Our starting design is a 94-residue minibinder against an ArpU family transcriptional regulator from Weissella. Its first strand pairs with a strand of the target, and the face of its sheet lies across the target's helices.

The target sequence: MRLQGGDAVGFLYTKELDEVATRAKVREFFEDDFPRLQQQAHIDYVSIKSPVISGMPGGGHYGNATDDKYSMHTQAKMYLAAINEAFEGLRQPYRHFMELRYYKQLTWEQISDRTPYSERQGQNIINEAFIMFAFAFADTLELRVFK

The starting binder: MKKPNKIFFGIEAEVSDPEKRRKRLIKEVKKILKNAKKKVERKKKKSVLIQAELKNGGLIFVFVFKSGNVEVWIFFPDKKELEAYFKKFVEKLK

A model of the two together, with the target as the first chain:
């Protein structure tokens, strides 16, 4: 749809979000990728790296497994910071439930024991939080699915 | 099944001065959302994200891209309020 604006002619478009598919992608991200990112960001050592004689200054130009681990570590920290920023944008109680579920790794029963919500209500809260997160995180990683 | 009170839309524009348009769009979004209960603004690599929680329970996400394009996601408990905000955003961001 053409729109006449102050500085341009624009095209208005609409899209329908596939909420089922979007929630599935966000859930997969938090169940599979998020724990992996946490591990990569917080590992104090990488025990799989062999000590190399060239670990001394001047020998670091090889572009080997050490460089790959440093790059993965840095990328993981970037993603975790972006996840934290996205969480800061979630209204309550959605932020709290996401923190309980994925940072504290509580079961649905444990969440219902610590909140005024049932297990089913908590699941519904998290399902809506997935949609909000997908939008808040979209500039970092596209988890939204449109029909 | 009832339709959700949500809409996602965008306005794509080719402009001679994308930075001027981007600044104007951000200013207009902030005016529309001036009475929001909570606002968050985050600068990202390709866009500025402005998100707001309104006192009426509405949630609004606005992405203003460096290109001058804009995308808006709106969720409201009330359909008439959704339609009013949709019209207001289209009018002000075109």
């Amino acid at each position: 749809m053409r729109l006449q604006g102050g500085d341009a002619v624009g095209f208005l478009y609409t899209k329908e979000l596939d909420e089922v598919a979007t929630r599935a992608k966000v859930r997969e991200f938090f169940e599979d990728d998020f724990p992996r990112l946490q591990q990569q960001a917080h590992i104090d050592y990488v025990s799989i790296k062999s000590p190399v004689i060239s670990g001394m200054p001047g020998g670091g130009h090889y572009g080997n497994a050490t460089d790959d681990k440093y790059s993965m570590h840095t990328q993981a920290k970037m993603y975790l910071a972006a996840i934290n920023e996205a969480f800061e944008g979630l209204r309550q109680p959605y932020r709290h439930f996401m923190e309980l579920r994925y940072y504290k790794q509580l079961t649905w029963e444990q969440i219902s024991d610590r909140t005024p919500y049932s297990e089913r209500q908590g699941q519904n809260i998290i399902n809506e939080a997935f949609i909000m997160f997908a939008f808040a995180f979209a500039d970092t990683l596209e988890l939204r699915v449109f029909k | 099944m009832k339709k959700p009170n949500k809409i996602f839309f965008g306005i794509e524009a080719e402009v001679s001065d994308p930075e001027k348009r981007r600044k104007r769009l951000i200013k207009e979004v902030k005016k529309i959302l001036k009475n929001a209960k909570k606002k968050v603004e985050r600068k990202k690599k390709k866009s500025v994200l402005i998100q707001a929680e309104l006192k009426n329970g509405g949630l609004i996400f606005v992405f203003v891209f460096k290109s001058g394009n804009v995308e808006v996601w709106i969720f409201f408990p009330d359909k008439k309020e959704l339609e009013a905000y949709f019209k207001k955003f289209v009018e002000k961001l075109k």

All the structures and binding effects here are inferred by computation, and none has been observed.

Round one changes the binder's glycine 10 to aspartate, alanine 13 to serine and phenylalanine 63 to tyrosine. Gly10 pairs backbones with target Tyr13, Ala13 grazes target Val9 and Gly10, and Phe63 rests on target Phe135 and Ala138. The variant is expected to be a far weaker binder. It has no reliable modelled placement, and this round alone cannot assign the blame.

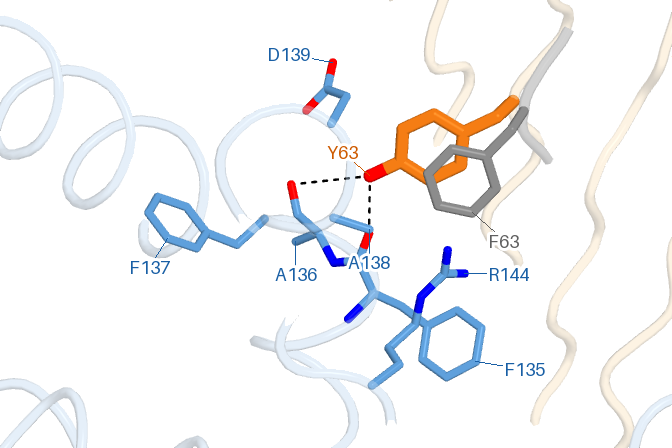
Phenylalanine 63 to tyrosine, with the old side chain gray, the new one orange, and target residues including Phe135 and Ala138 blue. In every panel, a dashed line is a polar contact in that particular model; the discussion ignores those that don't recur across predictions.

Round two changes lysine 2 to glutamate, at a loop position with no lasting target contact. This is predicted to be neutral. Glutamate finds no partner either, which probably explains why reversing the charge matters so little.

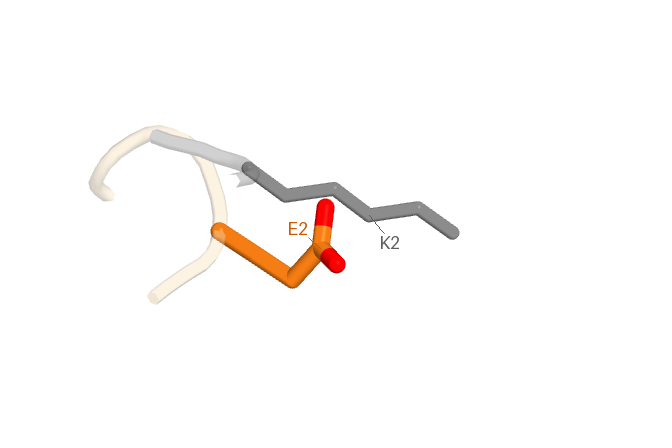
Lysine 2 to glutamate, with no target residue near enough to draw.

Round three takes glutamine 51 to threonine. From the third strand, Gln51 lies against target Gly89 and hydrogen-bonds to its backbone. The calculation disfavors the mutation. Threonine only brushes that glycine, apparently too short to make the bond, and a new salt bridge from binder Arg42 to target Glu88 does not compensate.

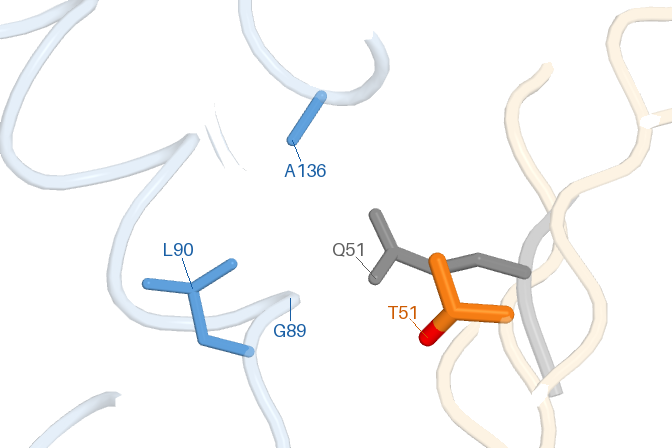
Glutamine 51 to threonine, beside target Gly89, Leu90 and Ala136.

Round four combines lysine 6 to threonine, tryptophan 73 to phenylalanine and lysine 94 to leucine. Lys6 forms salt bridges with target Glu19 and Glu128, Trp73 touches target Phe135, and Lys94 lies along target Leu3 to Gly5. The set is predicted to be harmless, but no gain. Phe73 keeps the aromatic contact while Thr6 and Leu94 disengage, suggesting that neither lysine is essential.

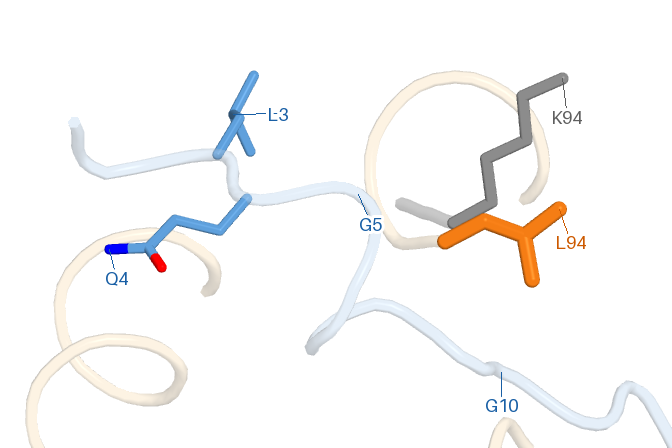
Lysine 94 to leucine, near target Leu3, Gln4 and Gly5.

Round five tests glycine 10 to aspartate alone, at the backbone pairing with target Tyr13. It is predicted to be severely deleterious. No dependable complex emerges, so this mutation would suffice to explain round one. A charged side chain probably fits poorly where the strands meet.

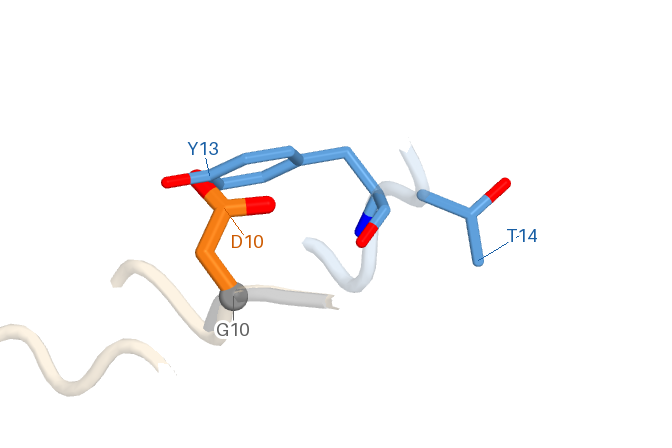
Glycine 10 to aspartate, overlaid on the earlier pose beside target Tyr13 and Thr14.

Round six changes phenylalanine 8 to threonine, lysine 44 to asparagine and leucine 59 to tyrosine. Phe8 pairs backbones with target Lys15 and nestles against target Phe135 and Phe146. Lys44 bridges to target Glu85, and Leu59 meets target Arg91 and Met132. The result is far inferior by the score, with no convincing placement. Losing the Phe8 ring is a plausible cause, though not an isolated one.

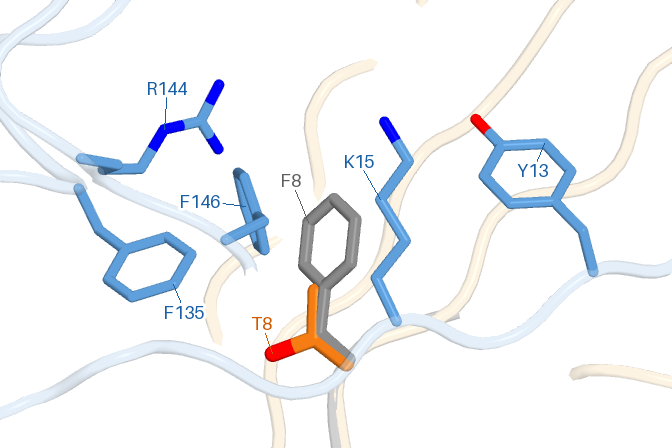
Phenylalanine 8 to threonine, overlaid on the earlier pose near target Lys15, Phe135 and Phe146.

Round seven, still from the starting design, makes leucine 49 to threonine, phenylalanine 63 to methionine and lysine 94 to arginine. Leu49 skims target Ala136, Phe63 sits on target Phe135 and Ala138, and Lys94 touches the target's N-terminal tail. This is expected to be a stronger binder, and becomes the running best. Thr49 hydrogen-bonds to target Asp139, Met63 lies against that aspartate and target Ala138, and Arg94 has no stable partner. Engaging the aspartate may outweigh polar contacts lost elsewhere, but we cannot separate the mutations.

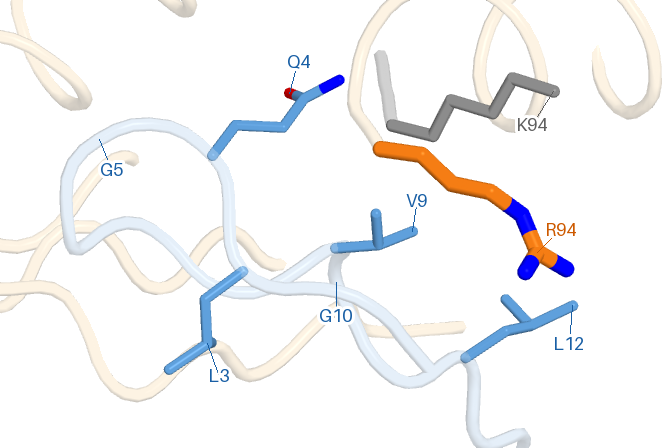
Lysine 94 to arginine, near target Leu3, Gln4 and Gly5.

Round eight shortens glutamate 71 to aspartate, where the fifth strand forms a salt bridge with target Arg144. This is predicted to be harmful. Asp71 hydrogen-bonds to target Tyr13 instead; the charge is unchanged, so the likely problem is reach.

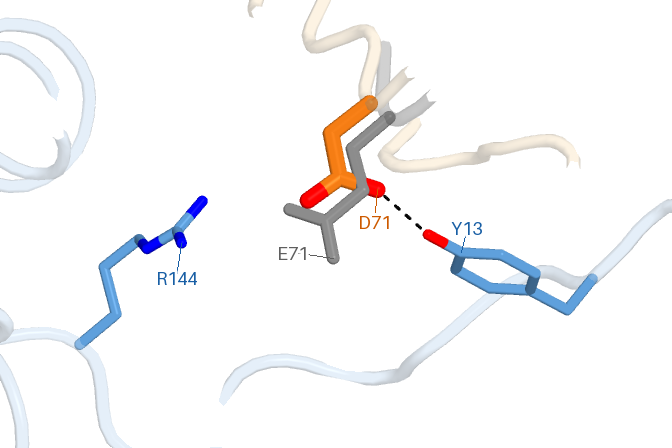
Glutamate 71 to aspartate, with target Tyr13 and Arg144.

Round nine tries lysine 6 to arginine, valine 15 to serine and methionine 63 to phenylalanine. Lys6 meets target Glu19, Glu128 and Ile131, Val15 grazes target Asp7 and Ala8, and Met63 touches target Ala138 and Asp139. The calculation has no clear preference. Arg6 preserves the salt bridges, Ser15 is free, and Phe63 retains target Ala138, hinting that methionine was not crucial in round seven.

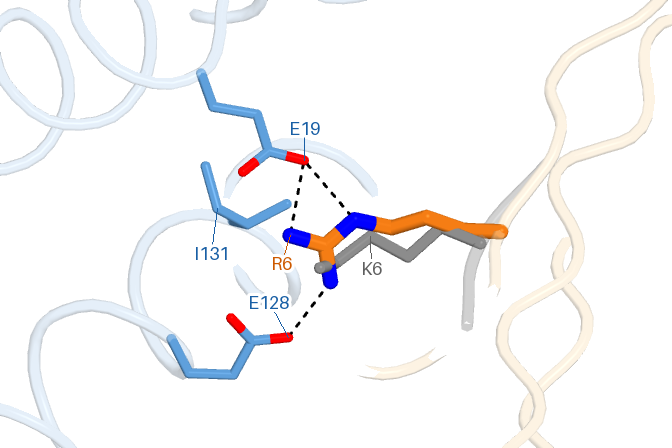
Lysine 6 to arginine, with target Glu19, Glu128 and Ile131.

Round ten brings lysine 6 to methionine, glycine 10 to proline and valine 90 to phenylalanine. The old residues contact, respectively, the target's glutamate pair, its Tyr13 backbone and its Leu12. The calculation strongly disfavors the variant and finds no trustworthy arrangement. Proline is the natural suspect, since it lacks the amide hydrogen used in strand pairing, but the others may contribute.

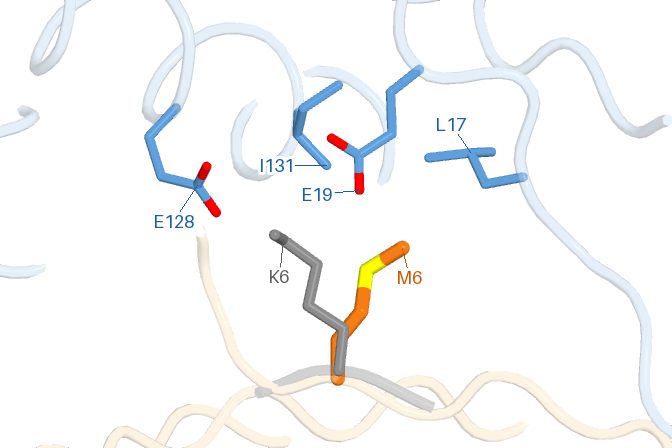
Lysine 6 to methionine, overlaid on the earlier pose near target Glu19, Glu128 and Ile131.

Round eleven changes glutamate 53 to arginine, phenylalanine 61 to tryptophan and phenylalanine 86 to leucine. Glu53 leans on target Arg91, Phe61 covers target Phe135 and Ala136, and Phe86 just reaches target Leu12. We expect a much weaker binder. Trp61 trades target Phe135 for Met132, Arg53 scarcely meets the target arginine, and Leu86 loses touch. Charge repulsion and an oversized ring are both possible reasons.

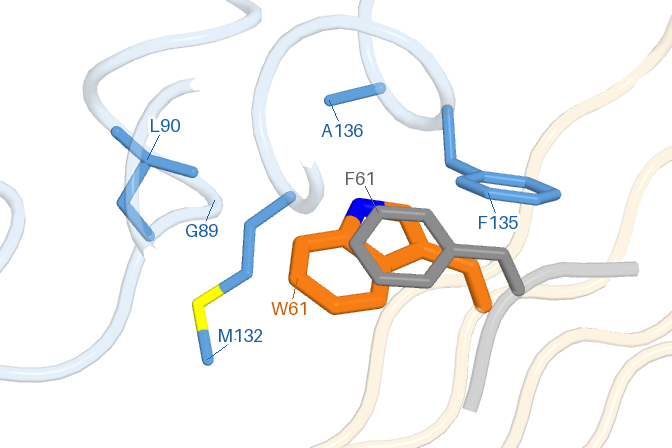
Phenylalanine 61 to tryptophan, with target Met132, Phe135 and Ala136.

Round twelve makes lysine 6 to isoleucine, glutamine 51 to glutamate and phenylalanine 61 to methionine. Lys6 holds the target's glutamate pair, Gln51 now bonds to the backbone of target Ala136, and Phe61 covers that alanine and target Phe135. The combination is predicted to be very harmful. With no credible pose to inspect, we can only suspect the disturbance around target Ala136.

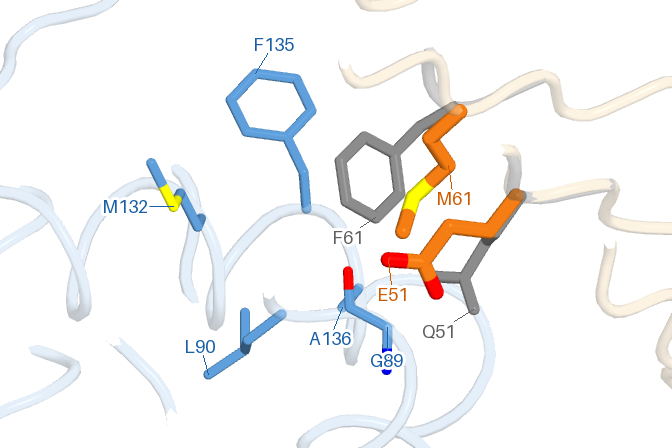
Phenylalanine 61 to methionine and glutamine 51 to glutamate, overlaid on the earlier pose near target Gly89, Phe135 and Ala136.

Round thirteen takes tryptophan 73 to serine. In the running best, this fifth-strand ring presses on target Met132 and Phe135. The mutation is predicted to be strongly beneficial, and is carried forward. Serine still touches target Phe135, binder Glu71 gains a salt bridge to target Lys15, and binder Phe8 moves its packing from target Lys15 and Phe146 to Leu17. Perhaps a bulky ring here, including round four's phenylalanine, keeps the neighbours from settling.

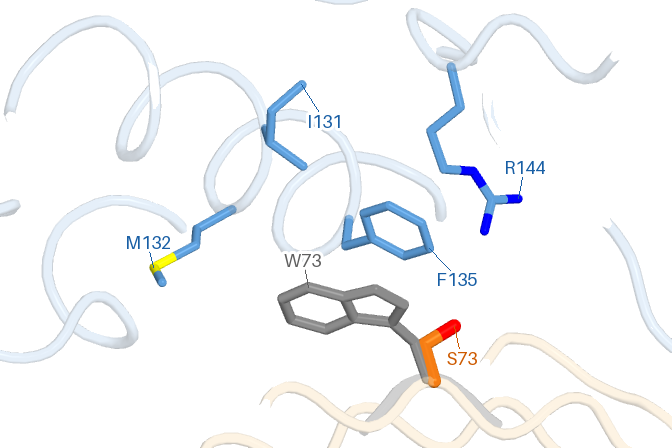
Tryptophan 73 to serine, with target Ile131, Met132, Phe135 and Arg144.

Round fourteen combines alanine 13 to leucine, phenylalanine 75 to asparagine and arginine 94 to glutamine. Ala13 brushes target Val9 and Gly10, Phe75 rests on target Ile131 and Phe135, and Arg94 now reaches target Leu3 and Gln4. This is inferior by the score. Leu13 contacts target Gly10, but Asn75 and Gln94 let go and the binder shifts. Lost hydrophobic packing at 75 is a likely contributor.

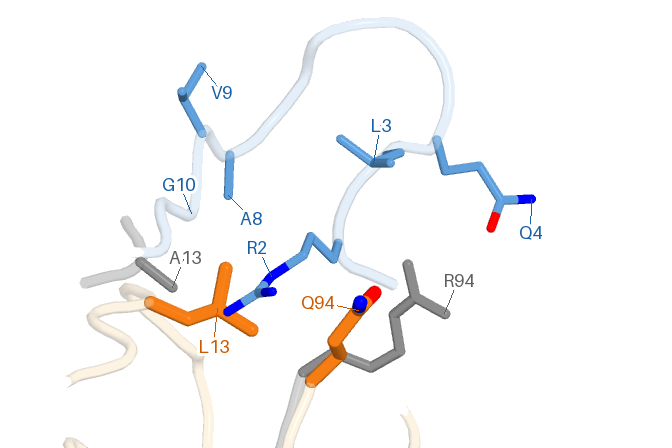
Arginine 94 to glutamine and alanine 13 to leucine, near target Leu3, Gln4, Val9 and Gly10.

Round fifteen changes proline 4 to tyrosine, leucine 59 to serine and arginine 94 to leucine. Pro4 touches target Glu128, Leu59 target Arg91 and Met132, and Arg94 the target's tail. The set is predicted to be helpful, giving a new running best. Tyr4 spreads across target Tyr94, Glu128 and Met132. Ser59 makes only light contact and Leu94 nothing steady, while the backbone of binder Gly58 gains a hydrogen bond to target Arg91. The tyrosine's broader packing and that bond may both help.

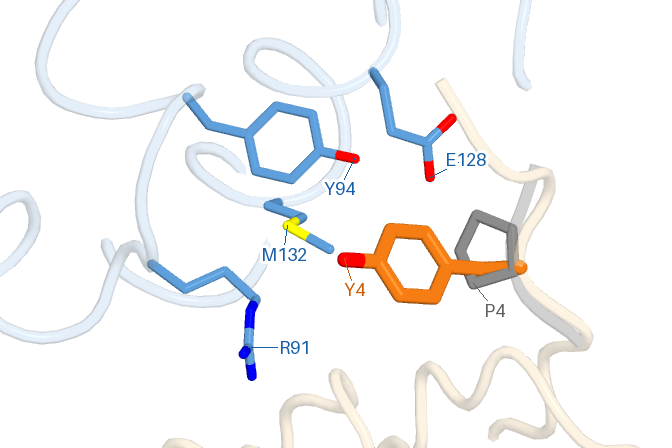
Proline 4 to tyrosine, with target Arg91, Tyr94, Glu128 and Met132.

Round sixteen tries glycine 10 to alanine, leucine 54 to glutamine and glutamate 71 to aspartate. The backbones of Gly10 and Leu54 bond to target Tyr13 and Arg91 respectively, and Glu71 bridges to target Lys15 and Arg144. The predicted effect is neutral. Those backbone bonds survive, and Ala10 adds packing against the tyrosine, so a methyl group seems to fit. That might offset Asp71 keeping only the lysine bridge.

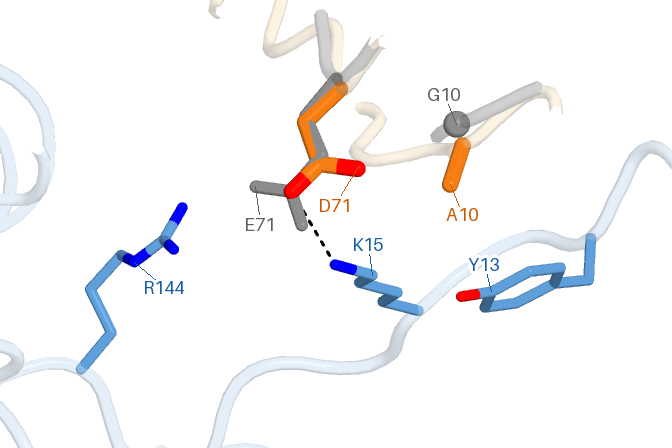
Glycine 10 to alanine and glutamate 71 to aspartate, with target Tyr13, Lys15 and Arg144.

Round seventeen changes valine 40 to isoleucine, where the second strand lies against target Glu88. The designs are about level by the score. Isoleucine makes the same contact, apparently adding little, while binder Tyr4 slips off target Met132.

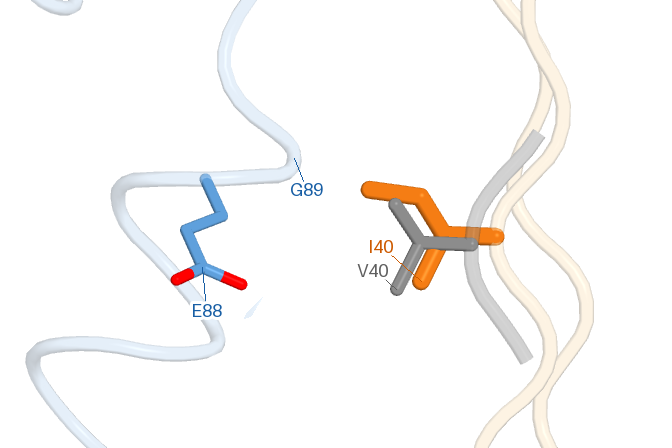
Valine 40 to isoleucine, beside target Glu88 and Gly89.

Round eighteen makes glutamate 12 to phenylalanine, alanine 13 to isoleucine and leucine 54 to tyrosine. Glu12 pairs backbones with target Phe11 and touches target Tyr13, Ala13 skims target Ala8 and Gly10, and Leu54 bonds to target Arg91. This is predicted to be deleterious. Phe12 keeps the pairing but moves its packing to target Phe11, Ile13 meets target Gly10, and Tyr54 loses the backbone bond. That loss may matter, though it is not tested alone.

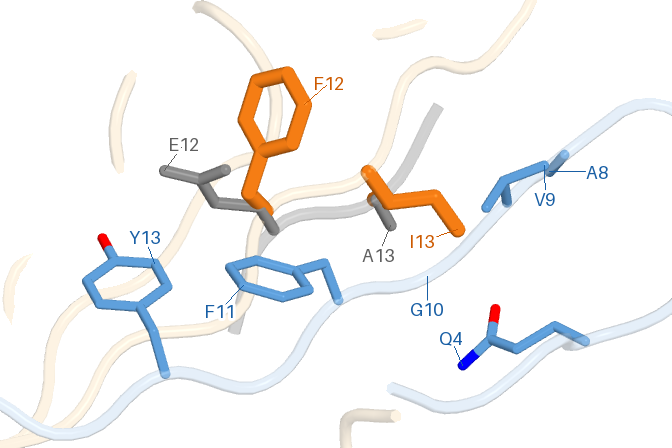
Glutamate 12 to phenylalanine and alanine 13 to isoleucine, near target Gly10, Phe11 and Tyr13.

The overall best is round fifteen's design, expected to be a far stronger binder than the start. Its new residues are Tyr4, Thr49, Ser59, Met63, Ser73 and Leu94.

Its sequence: MKKYNKIFFGIEAEVSDPEKRRKRLIKEVKKILKNAKKKVERKKKKSVTIQAELKNGGSIFVMVFKSGNVEVSIFFPDKKELEAYFKKFVEKLL

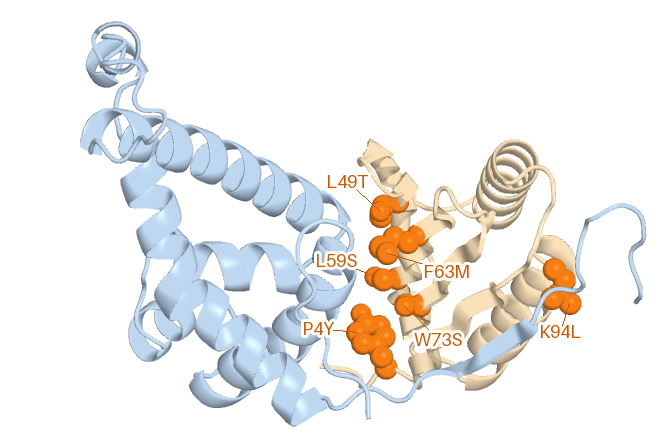
The final complex, with the target pale blue, the binder pale orange, and side chains that differ from the start as orange spheres.

So what does this target want? The predictions favor an edge strand whose positions 8, 10 and 12 pair with target Lys15, Tyr13 and Phe11, with glycine or alanine at 10. Around target Phe135, they favor keeping binder Phe8, Phe61 and Phe75, although each is only replaced alongside other mutations, and placing a small serine at 73.

At the rim, they favor polar side chains with reach: binder Gln51 for the target's backbone, and binder Glu71 for target Lys15 and Arg144. Binder Tyr4 near target Met132, binder Thr49 at target Asp139 and backbone bonds to target Arg91 belong to the preferred design, without individual proof. Binder positions 2, 6, 40 and 94 look more forgiving. The predictions argue against aspartate at 10, tryptophan at 73 and shortening 51 or 71 on its own, and, less certainly, against proline at 10 or stripping away the binder's rings at 8, 61 and 75.